# Nanobody design against ribonuclease VapC

The target is ribonuclease VapC from an unclassified Methanothrix.

Target sequence: MIVIDTSVLIDALHRKEAALRKIRELEMKGETLCTTQINVLELYKGAYSPSKSEAALEKVKKLLKAFVVLTIDEDACDIFGELSPELRRRGEAIGDFDELIASIALANEAAILSGDSHFRRVPGLKAVLL

Starting nanobody, numbered sequentially along the chain: QVQLVESGGGLVQPGGSLRLSCAASGISITLAVAGWYRQAPGKQRELVARSVGDSITNYADSVKGRFTISRDNDKSTVYLQMNSLKPEDTAVYYCNIYTTDPGGREEYDSWGQGTQVTVSS

All structures and binding outcomes here come from a model, and none is a measurement.

## Variant 1

G53→I/E107→T/D109→G is predicted to bind more weakly than the starting template. Binder G53 in CDR2 only grazes target E82. In CDR3, D109 brushes target K126 and E107 has no lasting partner. The variant has no reliable pose, and these faint contacts do not explain the loss.

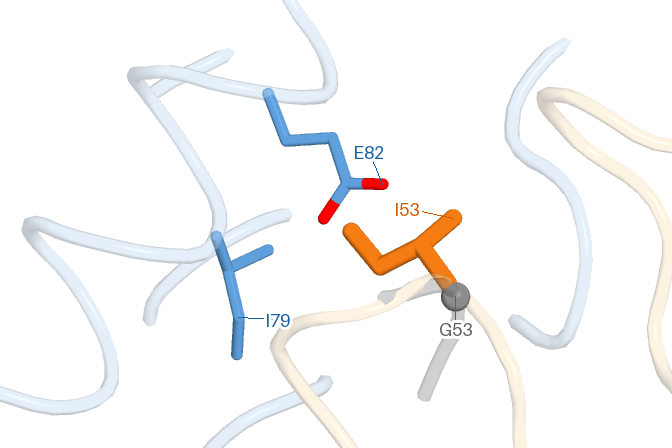
G53→I beside target I79 and E82, with the old side chain gray, the new one orange and target residues blue. The close-ups each come from a single predicted structure, whose polar contacts are dashed; the text follows the consensus of the predictions, so the two can differ.

## Variant 2

V52→A/R105→K is inferior by the score. Binder V52 in CDR2 rests against target I79 and L106, while R105 in CDR3 makes no stable contact. Alanine may leave that hydrophobic patch poorly covered, although the pair cannot be separated and the variant's placement is uncertain.

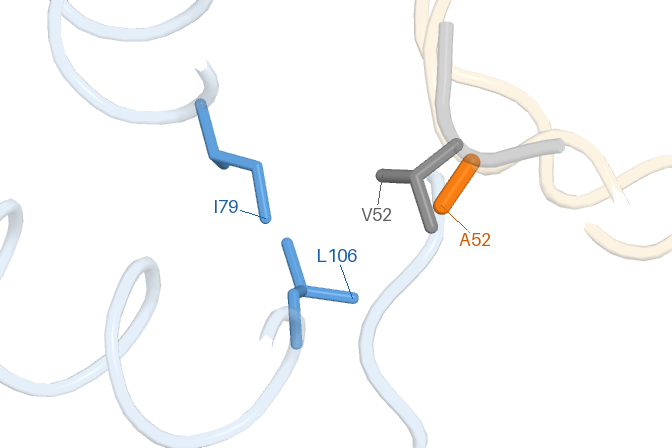
V52→A near target I79 and L106, overlaid on the template pose.

## Variant 3

R50→K/T100→A/R105→S gives a predicted loss. Binder R50 in CDR2 forms a salt bridge with target E109, and T100 in CDR3 hydrogen-bonds to the backbone of target R120. Lysine has less reach than arginine and alanine has no hydroxyl, so either could matter. No dependable pose emerges to decide between them.

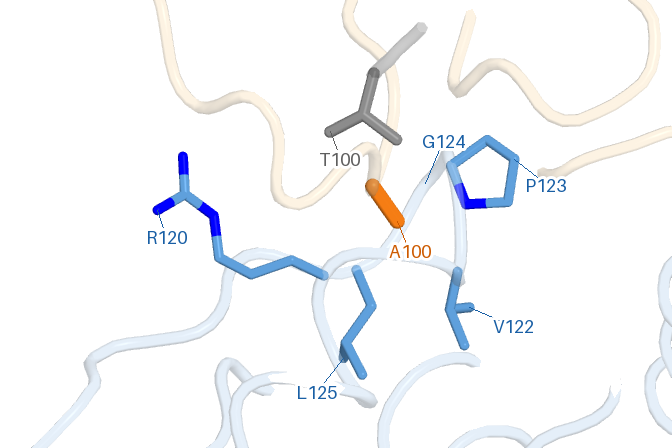
T100→A near target R120 and V122 to L125, overlaid on the template pose.

## Variant 4

S55→R/G103→N is computed to be unfavorable. Binder S55 in CDR2 lies against target D78 and I79, with its backbone bonded to E82. The backbone of G103 in CDR3 bonds to target E92. Larger residues may crowd these close approaches, but the model cannot place the variant with confidence.

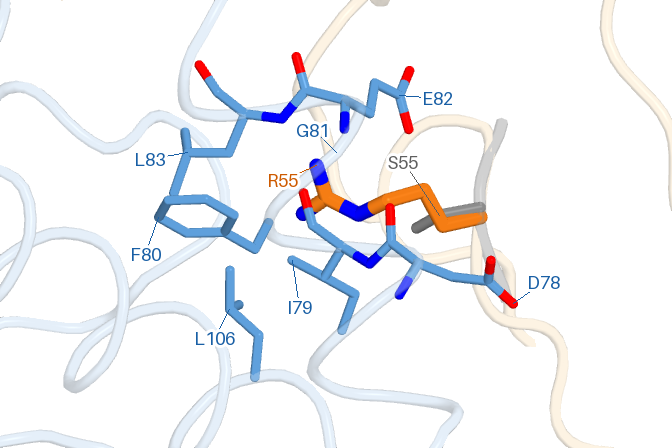
S55→R near target D78, I79 and E82, overlaid on the template pose.

## Variant 5

I56→A/T100→N is predicted to bind far more tightly and becomes the template. In CDR2, A56 still touches target D75 and I79, as isoleucine does. In CDR3, N100 trades threonine's bond to target R120 for hydrogen bonds to the backbone of V122, P123 and L125, and it also packs against P123.

New backbone bonds join binder L31 to target G124 and binder T99 to target P123. Binder S55 gives up its contact with target I79 and its backbone bond to E82. An amide can both donate and accept hydrogen bonds, which suits an exposed loop backbone. N100 therefore looks like the main contributor, though it is not tested apart from A56.

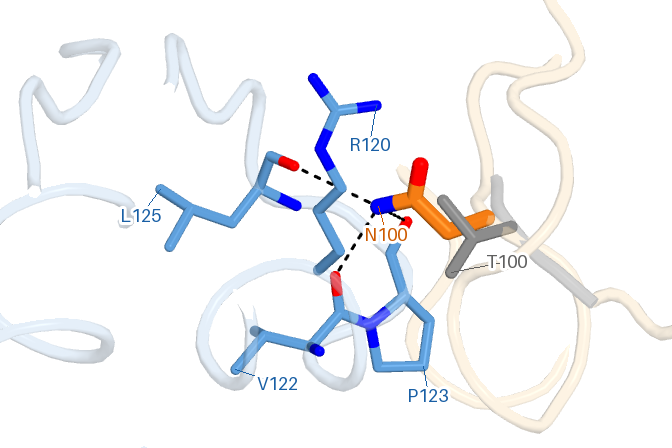
T100→N with target R120, V122, P123 and L125.

## Variant 6

Y98→T produces a large predicted loss. The tyrosine in CDR3 covers target G124, L125 and K126, whereas threonine reaches only G124. Bonds from binder L31 and T99 to this loop disappear, as does the backbone-to-backbone bond of N100. Binder S55 regains its earlier contacts and R50 bonds to the backbone of target L106, without making up the difference. The ring probably holds the loop in position for its neighbors.

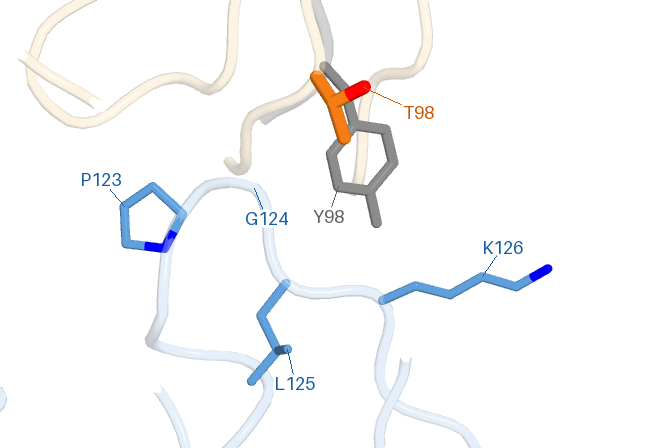
Y98→T beside target P123, G124, L125 and K126.

## Variant 7

For T30→D/R50→K/A56→K, the predicted effect is strongly negative. Binder T30 in CDR1 touches target E86, where aspartate would bring like charges together. The other substitutions shorten the partner of target E109 and put a long, charged chain by target D75 and I79. With no trustworthy pose, the cause remains open.

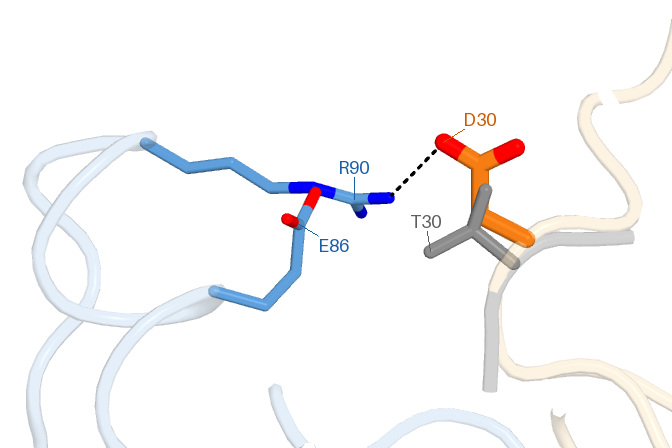
T30→D near target E86 and R90.

## Variant 8

G53→R/S55→E/Y98→W is far inferior by the score and has no well-defined pose. Glutamate at binder position 55 could repel target D78, and tryptophan may be too broad for the target's G124 to K126 stretch. Arginine also adds bulk where glycine skims target E82. None is tested alone.

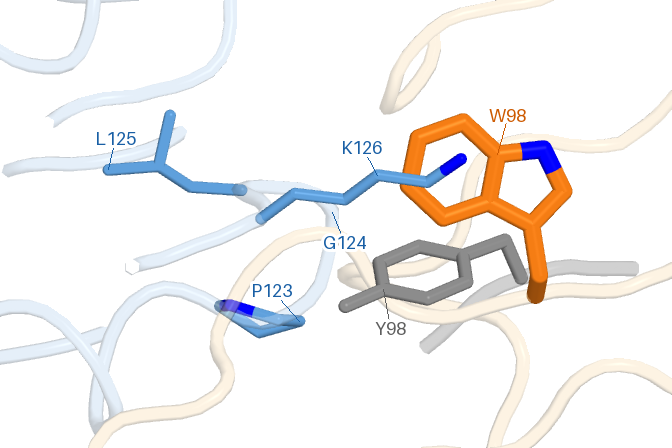
Y98→W near target P123 to K126, overlaid on the template pose.

## Variant 9

R50→F is predicted to bind much more weakly, and the model finds no convincing placement. Phenylalanine cannot replace the binder's salt bridge to target E109. As a lone substitution, it shows that the prediction depends on this position, probably through that charge pair.

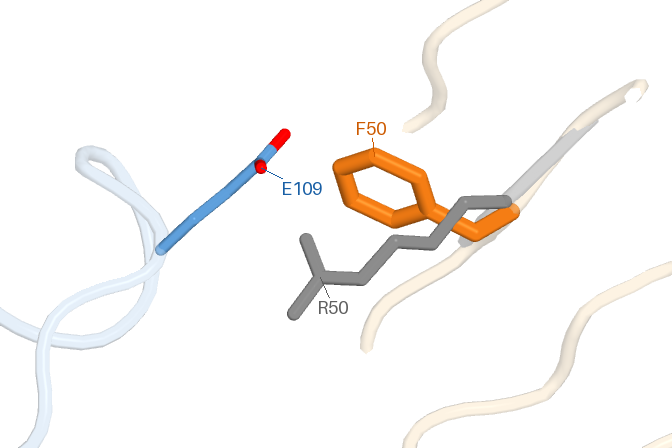
R50→F near target E109, overlaid on the template pose.

## Variant 10

L31→K/Y98→R/N100→I is computed to be highly unfavorable. Binder L31 in CDR1 nestles among target E82, L83, E86 and P123, a partly hydrophobic site that may not suit a charge. Arginine replaces the ring beside target K126, and isoleucine lacks the amide that bonds to the target loop. Any could contribute, and the pose is unresolved.

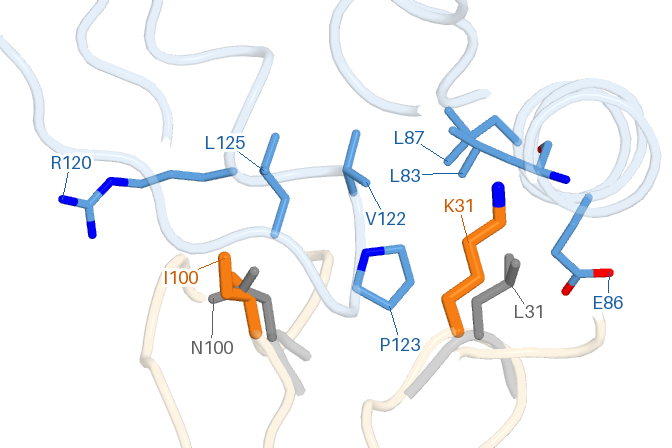
L31→K and N100→I near target L83, E86, P123 and L125, overlaid on the template pose.

## Variant 11

T30→Y/S55→A is inferior by the score. Binder Y30 still touches target E86, and A55 still touches target D78. The contacts are unchanged and do not account for the result.

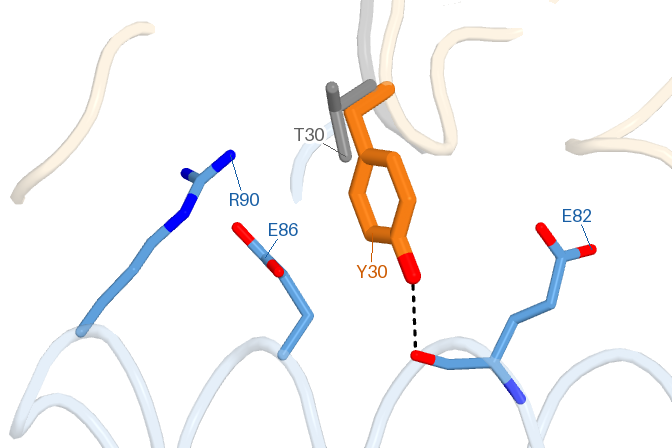
T30→Y with target E82, E86 and R90.

## Variant 12

A large predicted loss follows L31→F/N100→T/R105→E. The variant puts a rigid ring where leucine meets target L83 and P123, removes the amide that bonds to the target loop, and reverses a CDR3 charge away from the steady contacts. It yields no credible pose, so the effects cannot be told apart.

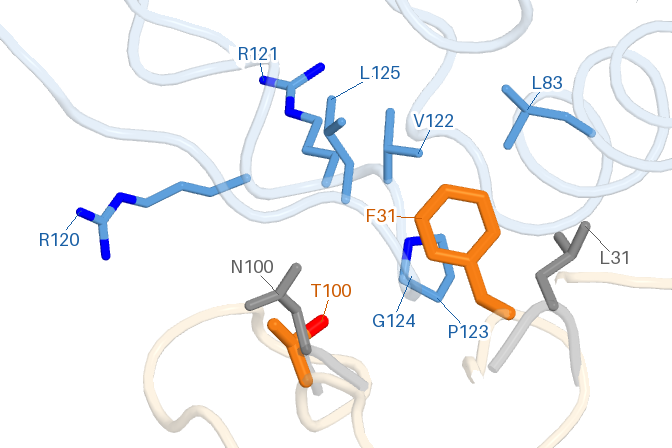
L31→F and N100→T near target L83 and R120 to L125, overlaid on the template pose.

## Variant 13

L31→F alone is predicted to bind far more weakly, again without a settled pose. This substitution could thus suffice to explain variant 12. Phenylalanine is hydrophobic like leucine, so its shape is the likely problem between target L83 and P123.

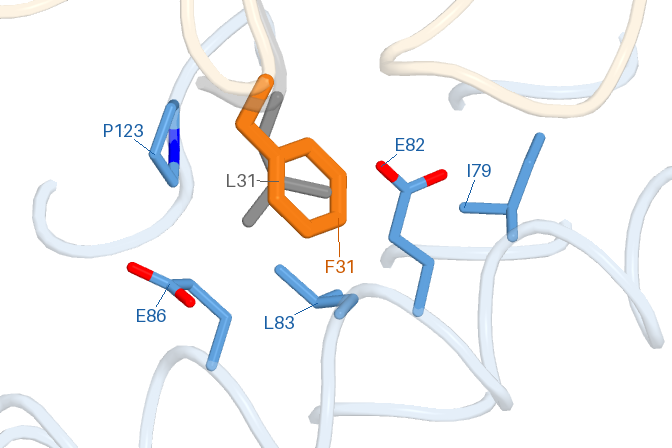
L31→F among target I79, E82, L83, E86 and P123.

## Variant 14

A32→R/N58→H has a strongly negative predicted effect. Binder A32 in CDR1 just reaches target P123, and N58 in CDR2 hydrogen-bonds to target E109. Arginine may crowd the loop, or histidine may miss the bond. The modelled complex is too uncertain to tell.

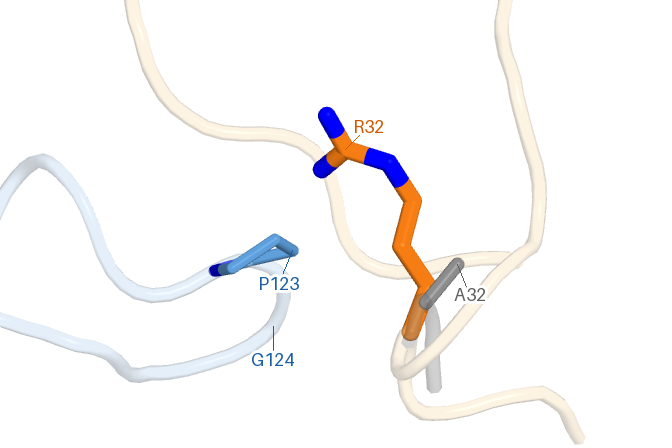
A32→R near target P123 and G124.

## Variant 15

N58→K gives a predicted gain and becomes the template. The neutral hydrogen bond to target E109 turns into a salt bridge, alongside the one from binder R50. Nothing else changes, which suggests that this glutamate welcomes additional positive charge.

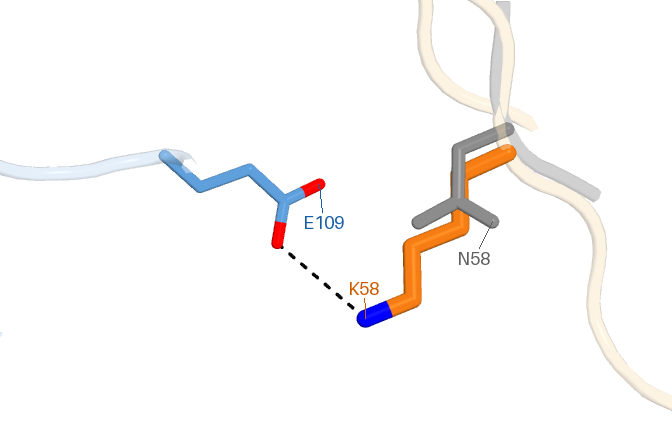
N58→K with target E109.

## Variant 16

L31→F, now on the K58 template, is computed to be very unfavorable. This time a pose is available. The ring touches target I79, E82, L83 and P123, but the contact with E86 and the backbone bond to G124 are gone. Binder S55 exchanges packing on target D78 for a hydrogen bond to E82. The ring appears to shift CDR1 out of register with the target loop.

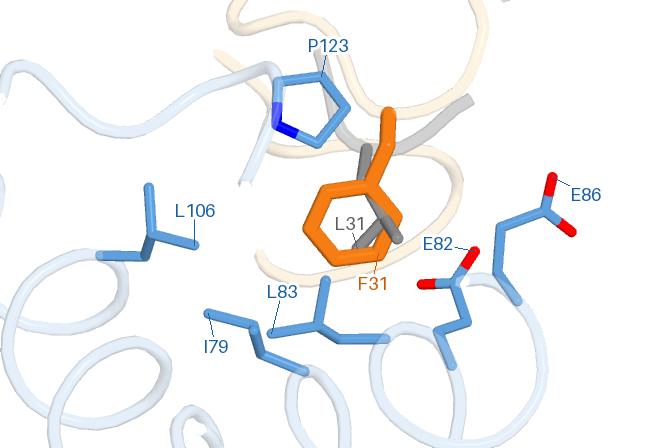
L31→F with target I79, E82, L83, E86, L106 and P123.

## Variant 17

L31→M/Y98→F/P102→E is superior by the score and becomes the template. Flexible M31 loses target E86 but keeps E82, L83, P123 and the backbone bond to G124. F98 covers the same target residues as tyrosine, so the hydroxyl seems dispensable.

In CDR3, P102 lies at the fringe of target R90 and E92, whereas E102 packs against R90 and forms a salt bridge with it. Binder S55 also gains a hydrogen bond to target E82. The new charge pair is a plausible source of the gain, but no substitution is isolated.

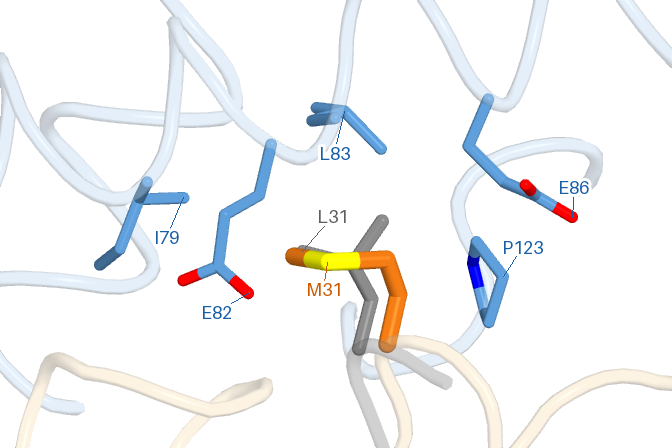
L31→M among target I79, E82, L83, E86 and P123.

## Variant 18

N100→T/E102→R is predicted to bind more weakly. Binder T100 keeps the backbone-to-backbone bond with target P123 and bonds to the R120 backbone, but lacks asparagine's wider network. R102 bonds to the backbone of target R90, replacing the salt bridge with neighboring like charges. Both changes plausibly contribute, and renewed contact between binder M31 and target E86 does not offset them.

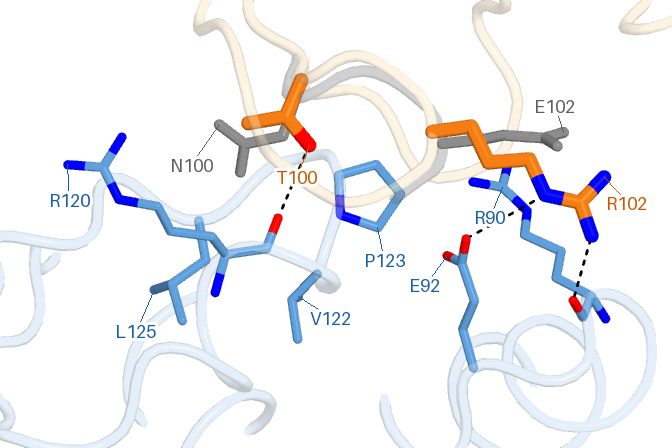
N100→T and E102→R with target R90, E92, R120, V122, P123 and L125.

## Final design and target preferences

The best design is variant 17, carrying L31→M/I56→A/N58→K/Y98→F/T100→N/P102→E. It has a confidently modelled interface and is predicted to bind far more tightly than the start.

Final sequence: QVQLVESGGGLVQPGGSLRLSCAASGISITMAVAGWYRQAPGKQRELVARSVGDSATKYADSVKGRFTISRDNDKSTVYLQMNSLKPEDTAVYYCNIFTNDEGGREEYDSWGQGTQVTVSS

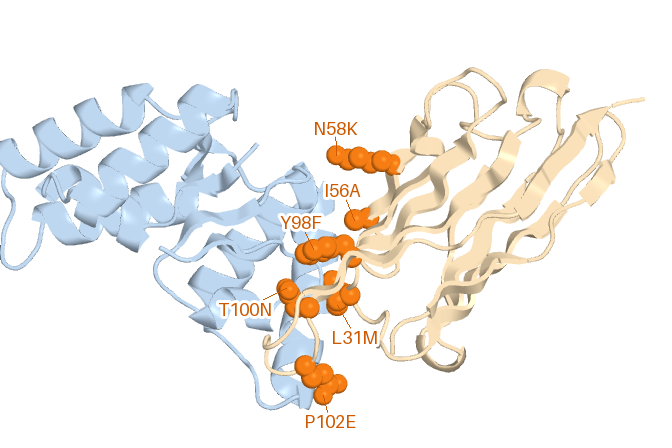
The final complex, with the target pale blue, the binder pale orange and side chains that differ from the start as orange spheres.

The predictions favor a binder that engages the backbone of the target's V122 to K126 loop. That means asparagine at binder position 100, phenylalanine or tyrosine at 98, and methionine or leucine at 31, which also rests on the target helix at E82 and L83. Binder V52 covers target I79 and L106, with the small S55 and A56 nearby.

They also favor complementary charges: binder R50 and K58 for target E109 and, less certainly, binder E102 for target R90. The clearest things to avoid are phenylalanine at binder position 31 or 50 and threonine in place of the ring at 98. Bulk at binder positions 32, 53 and 55 and acids facing target D78 or E86 also look risky, though that evidence comes only from combined substitutions.